The target is a glycoside hydrolase family 97 C-terminal domain-containing protein from Phocaeicola, possibly just one domain of it.

Target sequence: MLKYLAEVPTSWDQTIPLAACVGEYAVLAKQKGNTWYIGGLNAWGERTIQVDCSFLPQDKKYTIEIFQDKKRSNKNANLYEHKIMDMDNKNIIEMFMASGGGFVMVIREK

Starting minibinder: MSEERELLKEAREFLESFLEDLKELLKYSKKEAEENSSEEEEETVKTIENLIRIAEEKIEEFDEELQ

This is the structural model for those sequences.
Amino acid sequence: MLKYLAEVPTSWDQTIPLAACVGEYAVLAKQKGNTWYIGGLNAWGERTIQVDCSFLPQDKKYTIEIFQDKKRSNKNANLYEHKIMDMDNKNIIEMFMASGGGFVMVIREK
Amino acid sequence: MSEERELLKEAREFLESFLEDLKELLKYSKKEAEENSSEEEEETVKTIENLIRIAEEKIEEFDEELQ
Repeated sequence: MLKYLAEVPTSWDQTIPLAACVGEYAVLAKQKGNTWYIGGLNAWGERTIQVDCSFLPQDKKYTIEIFQDKKRSNKNANLYEHKIMDMDNKNIIEMFMASGGGFVMVIREK
Repeated sequence: MSEERELLKEAREFLESFLEDLKELLKYSKKEAEENSSEEEEETVKTIENLIRIAEEKIEEFDEELQ
């Protein structure tokens, strides 16, 4: 599954599968220009995953904008948390996903 | 406000690309399930269909914020 996603034709510069558990969730990264995006989608059960940022170029600093599920979401989970943090390619970021939820990160070099 | 709005548009565009990748994966997975008549591969198809629905719902949430 993951390897096939990396080969799907797209107008984006790069697609990098980061994680998948067959039957449960998928996490991938895409690059367009100088911006990277990481997204996760989670079908069943709340989970927290670790996102390894080592795919990013080293010796650079990045700003991450994160849109993620709230841990106490109800059926009206139209609201998300928006966070901003600095990071580099050595970071491992914990990301919560609600059942039937996910996240998006937008990553730019400082 | 304007910065956050542009960021939401970028996140939405990324999610659309993710969704399109999942739709291509679904086509592949359906072919595999049909050829193998496998319960495991049928469960994989259902999971991909669910992930597609979740991606569509997330995109709709971003669209509501962008209105």

Every structure and outcome here is a computer prediction, and none comes from a lab measurement.

## Round 1: position 54

What does I54→T do in the binder's second helix? It is predicted to help, and this design becomes the parent, the one that further mutations build on. I54 lies against the target's A43, G100 and G101. Threonine keeps the glycines, trades A43 for L41 and hydrogen-bonds to the backbone of N42. A smaller branched side chain may sit more comfortably against these loops.

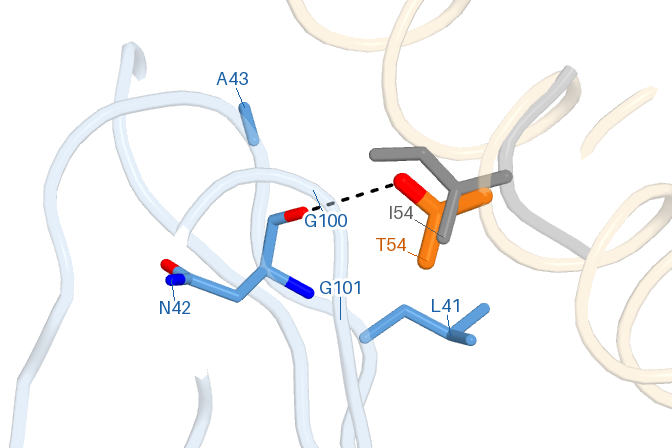
I54→T beside target L41, N42, A43, G100 and G101, with the old side chain gray, the new one orange and target residues blue. Each close-up shows one of several predicted models, with close polar atoms joined by dashes; the text goes by what most predictions agree on, which may be fewer bonds.

## Round 2: both helices

How does the binder fare with E10→S/N50→W/L51→K/E61→F? It is predicted to bind far worse, so the parent stays. The variant has no reliable placement, leaving only the old contacts as clues. E10 hydrogen-bonds to target Y37 and pairs with R108, while L51 nestles among Y25, L41, N42 and A43. Losing that salt bridge or burying a lysine could be costly, as could the new rings, but no mutation can be singled out.

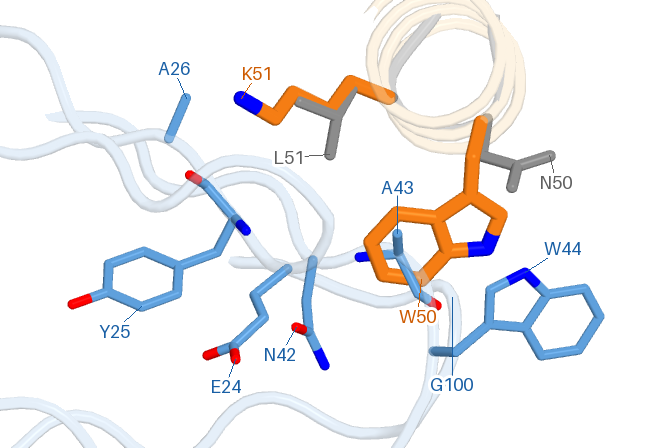
L51→K and N50→W, laid onto the parent's pose, near target Y25, N42, A43 and W44.

## Round 3: positions 50 and 58

What comes of N50→Q/K58→I? The modelled interface improves, and both mutations are carried forward. N50 only grazes the target's A43 and W44, whereas the longer glutamine rests on them. K58 gives up a salt bridge with target D69, and isoleucine packs against D69 and G102 instead. Binder E57 and E61 now pair with target K71, though E61 also approaches the like-charged D69. Closer packing and the new pairings may outweigh the lost bridge, with the credit shared.

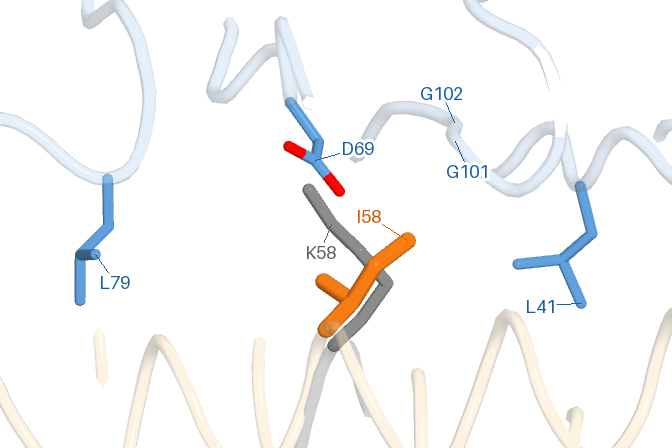
K58→I among target L41, D69, L79, G101 and G102.

## Round 4: positions 8, 47, 54 and 61

What happens with L8→Y/T47→V/T54→V/E61→D? Predicted binding is about the same, and the parent is kept. Y8 holds target F67 but loses Y80, which D61 now hydrogen-bonds to, and V47 shifts from target G23 to E24. V54 stays on the glycines without touching L41 or bonding to N42. That hydrogen bond may therefore be dispensable when the branched shape remains, although gains and losses could be cancelling.

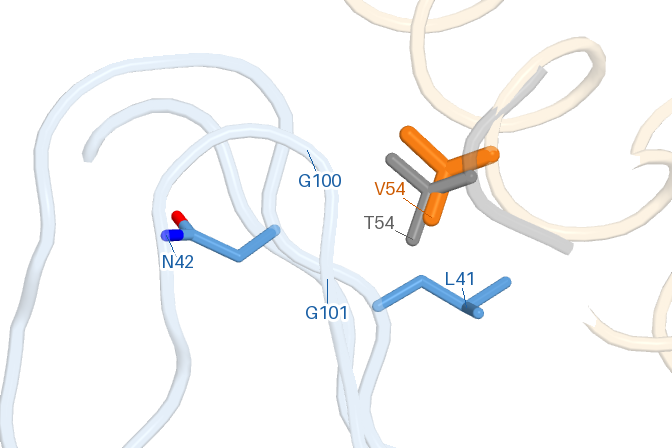
T54→V beside target L41, N42, G100 and G101.

## Round 5: position 61

What about E61→D alone? It is predicted to be harmless but no improvement, so it is not adopted. The shorter acid loses the salt bridge to target K71, still touches L79 and remains near D69. That bridge apparently contributes little, as is common for exposed charge pairs.

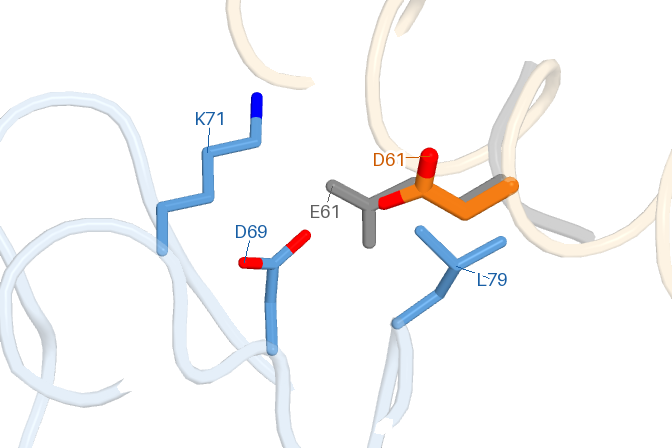
E61→D near target D69, K71 and L79.

## Round 6: position 11

What is the effect of A11→R in the first helix? It is expected to hurt badly, and the parent stands. A11 fits against the target's F67 and V104. Arginine touches both and reaches V106, but binder L7 loses its hold on target E65, F67 and V106. The likely explanation is that a long, charged side chain crowds this hydrophobic patch and displaces its neighbour.

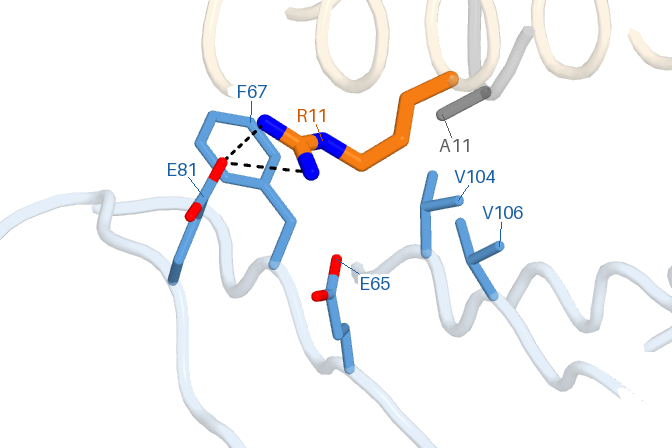
A11→R with target E65, F67, V104 and V106.

## Round 7: positions 62 and 65

How does F62→I/E65→R turn out? The modelled interface deteriorates, and the pair is dropped. The binder's F62 ring lies against target F67, Y80 and V104, while isoleucine merely brushes L79. R65 exchanges the glutamate's packing on Y80 for a hydrogen bond to the L79 backbone, and binder L7 slips off F67. Poorer coverage of the aromatic patch is a plausible cause, though neither mutation is tested alone.

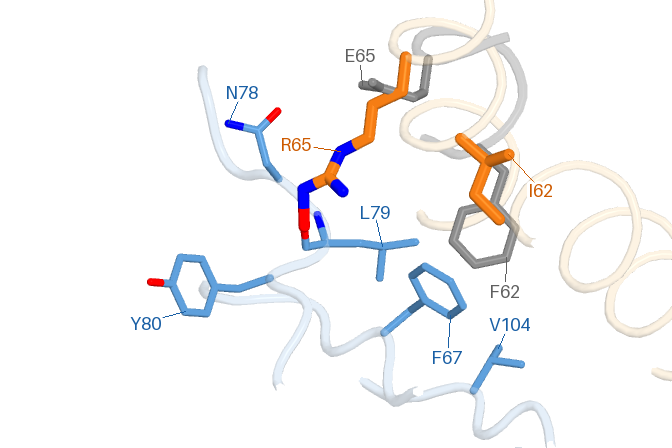
F62→I and E65→R near target F67, L79, Y80 and V104.

## Round 8: positions 47 and 57

What follows from T47→V/E57→R? The pair is predicted to be neutral, leaving the parent in place. Valine again moves from target G23 to E24. R57 replaces the salt bridge to K71 with a hydrogen bond to the G100 backbone, and binder E61 loses K71 too. Charge pairing with this lysine seems replaceable.

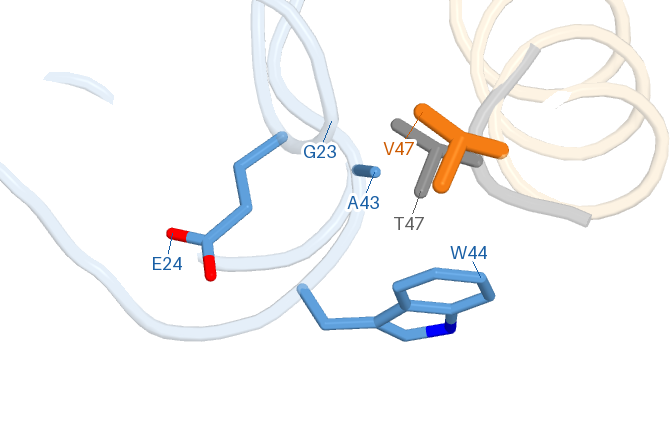
T47→V near target G23, E24, A43 and W44.

## Round 9: positions 14, 18, 61 and 65

Where does F14→L/F18→Y/E61→A/E65→I lead? To much worse predicted binding, with no trustworthy pose, so the parent remains. In the parent, F14 spreads across target W12, K30, Y37, I38, G39 and V104, and F18 covers A26, L28, G39 and L41. Glycine leaves room for flat rings to lie close to the strands. Shrinking one ring and making the other polar may spoil that fit, but the glutamate replacements could contribute.

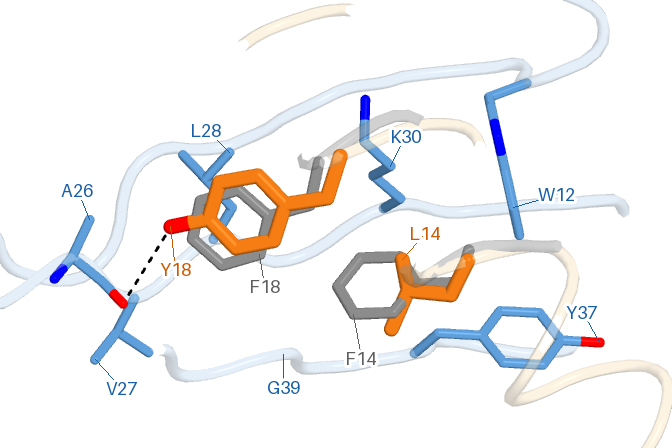
F14→L and F18→Y with target W12, A26, L28, K30, Y37 and G39.

## Round 10: position 44

What does T44→R do? The modelled interface rates about the same, and the mutation is left behind. Threonine skims the target's V22, whereas arginine reaches the target's M1. Binder E24 and L25 also pick up contacts near the start of the target chain, which seem to add little.

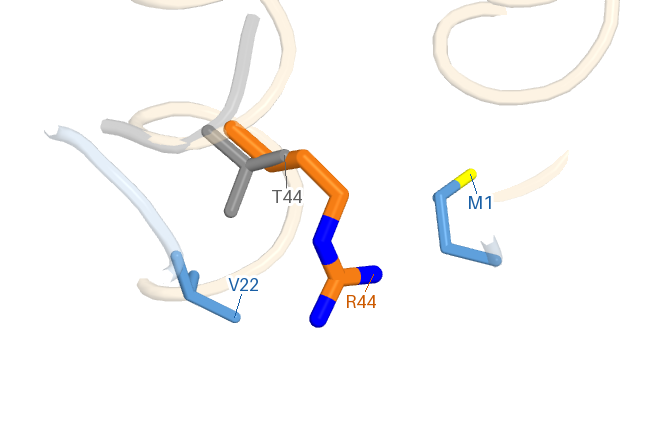
T44→R beside target M1 and V22.

## Round 11: positions 46 and 62

How does the design respond to K46→Y/F62→Y? No real change in binding is predicted, and the parent carries on. Either residue at 46 scarcely reaches target W44. Y62 keeps F67 and swaps Y80 and V104 for L79. Set beside round 7, this suggests that a ring against F67 is what counts at 62.

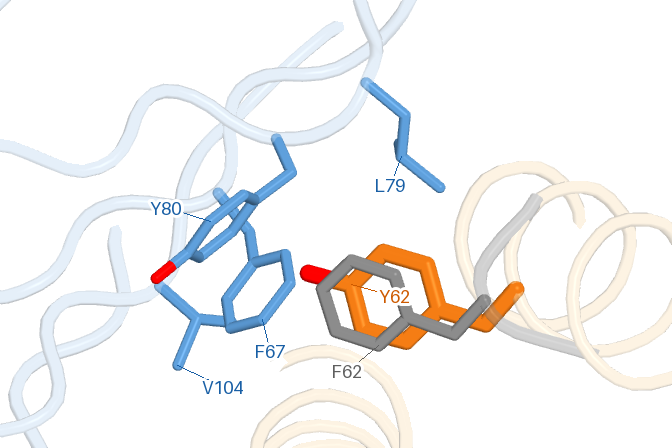
F62→Y among target F67, L79, Y80 and V104.

## Round 12: position 64

What comes of E64→I? It is expected neither to help nor to hurt, so the parent is unchanged. Glutamate leans on target L79, while isoleucine has no lasting contact with the target. This position at the rim probably carries little of the interface.

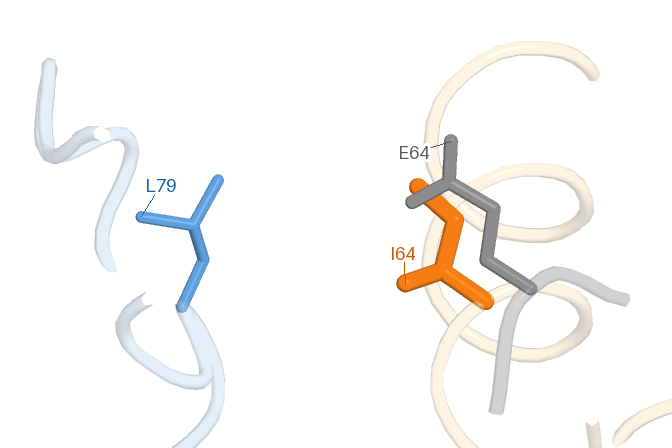
E64→I near target L79.

## Round 13: positions 14, 15, 18 and 57

What happens with F14→Y/L15→F/F18→Y/E57→I? The modelled interface deteriorates sharply, and none of these is kept. Y14 hydrogen-bonds to the backbone of target L28 and G39, Y18 does so to A26, and F15 adds L41 to its V104 contact. However, I57 loses K71, and binder A11 comes away from F67 and V104. The added bulk may lift the helix, and buried hydroxyls may not repay the cost of shedding water, but the blame cannot be divided.

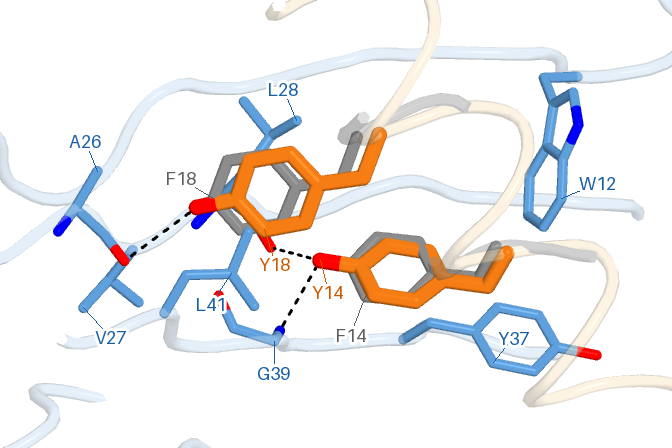
F14→Y and F18→Y with target W12, A26, L28, Y37, G39 and L41.

## Round 14: position 18

What is the result of F18→H? It is predicted to be harmful, and the parent keeps phenylalanine. Histidine still meets target L28, G39 and L41 but no longer reaches A26. The site appears to favor a fully nonpolar ring, which would also fit both tyrosine variants.

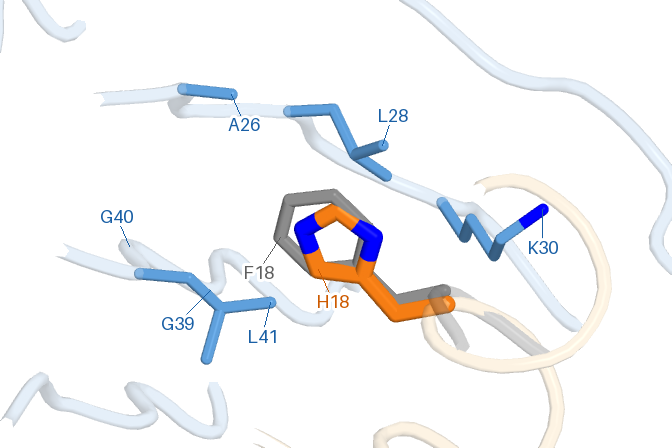
F18→H beside target A26, L28, G39 and L41.

## Round 15: positions 1, 29, 44 and 61

How does the binder fare with M1→S/S29→A/T44→V/E61→D? It is predicted to bind better, and this becomes the parent. Binder positions 1 and 29 have no steady target contact before or after. V44 settles onto target V22, which threonine only skims, and binder T47 joins it there. D61 gives up K71, a change that was neutral alone. Hydrophobic packing on V22 is the most visible explanation, but it is not isolated, and alanine might also steady the first helix.

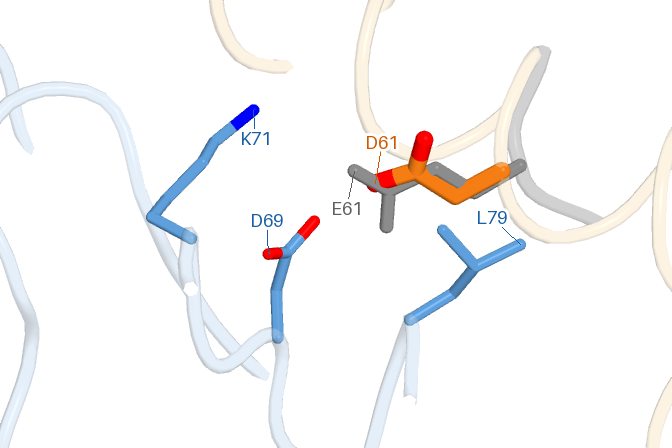
E61→D beside target D69, K71 and L79.

## Round 16: positions 54 and 55

What does T54→S/A55→M do? The pair is expected to hurt greatly and is discarded. Serine hydrogen-bonds to the backbone of target G100 but loses L41, N42 and G101. Methionine touches L41, as alanine does. Across the interface, binder E10 loses its hydrogen bond to Y37, A11 leaves F67 and F18 leaves A26. Losing the branch at 54, adding bulk at 55, or both may unseat the helices.

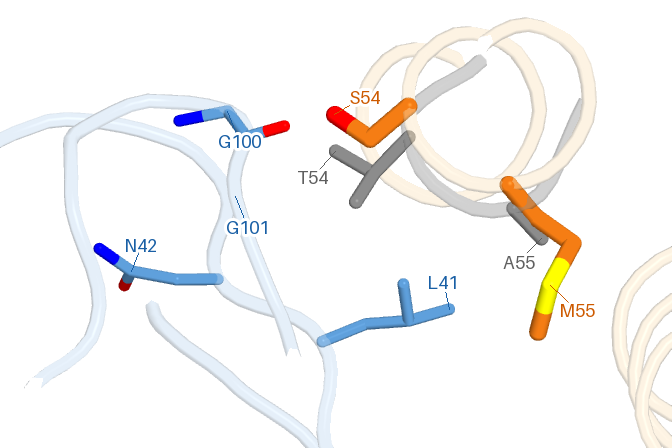
T54→S and A55→M near target L41, N42, G100 and G101.

## Round 17: positions 8 and 51

How does L8→F/L51→M turn out? Predicted binding is worse, so the parent holds. F8 touches target F67 and Y80 just as leucine does, and M51 keeps Y25, L41 and A43 but loses N42. Binder E4, A11 and T47 lose H82, V104 and V22 respectively, while other contacts form. These scattered shifts do not clearly explain the decline.

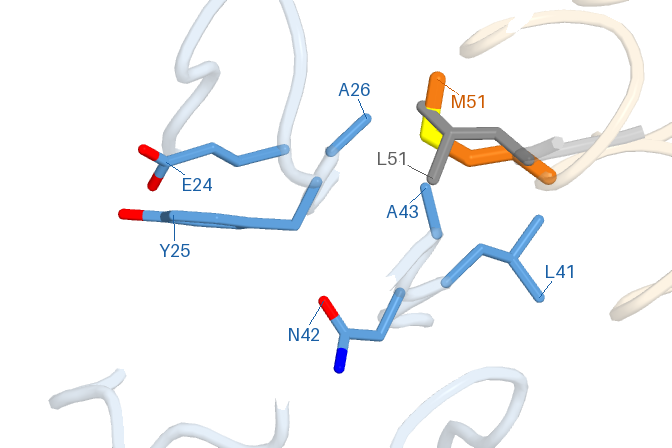
L51→M among target Y25, L41, N42 and A43.

## What the target wants

The best design comes from round 15 and carries M1→S/S29→A/T44→V/N50→Q/I54→T/K58→I/E61→D. It is predicted to bind far better than the start, with a confidently modelled interface.

Final sequence: SSEERELLKEAREFLESFLEDLKELLKYAKKEAEENSSEEEEEVVKTIEQLIRTAEEIIEDFDEELQ

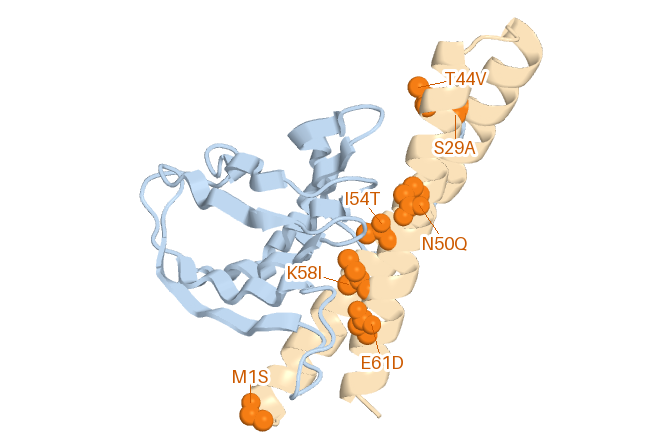
The final complex, with the target pale blue, the binder pale orange and side chains that differ from the start as orange spheres.

On the first helix, the predictions favor phenylalanines at 14 and 18 lying across the strands around target G39, and a small A11 that lets L7 reach F67 and V106. Beside this core, binder E10, E13 and D21 pair with target R108, K32 and K30, and S17 hydrogen-bonds to W12 and K30, though none is tested alone.

On the second helix, they favor leucine at 51 and alanine at 55 against target L41, a small branched residue at 54, and an aromatic ring at 62 against F67. V44 on target V22, Q50 on A43 and W44, and I58 on D69 and G102 all belong to improved designs, but each arrives with other mutations. Binder positions 46, 47, 57, 61 and 64 appear more forgiving.

The predictions argue most directly against a long, charged residue at 11 and a polar ring at 18. They also discourage removing the ring at 14 or 62, or adding bulk at 15 or 55, although that evidence comes from combined mutations. Overall they favor a snug nonpolar fit, which extra hydrogen bonds do not seem to replace.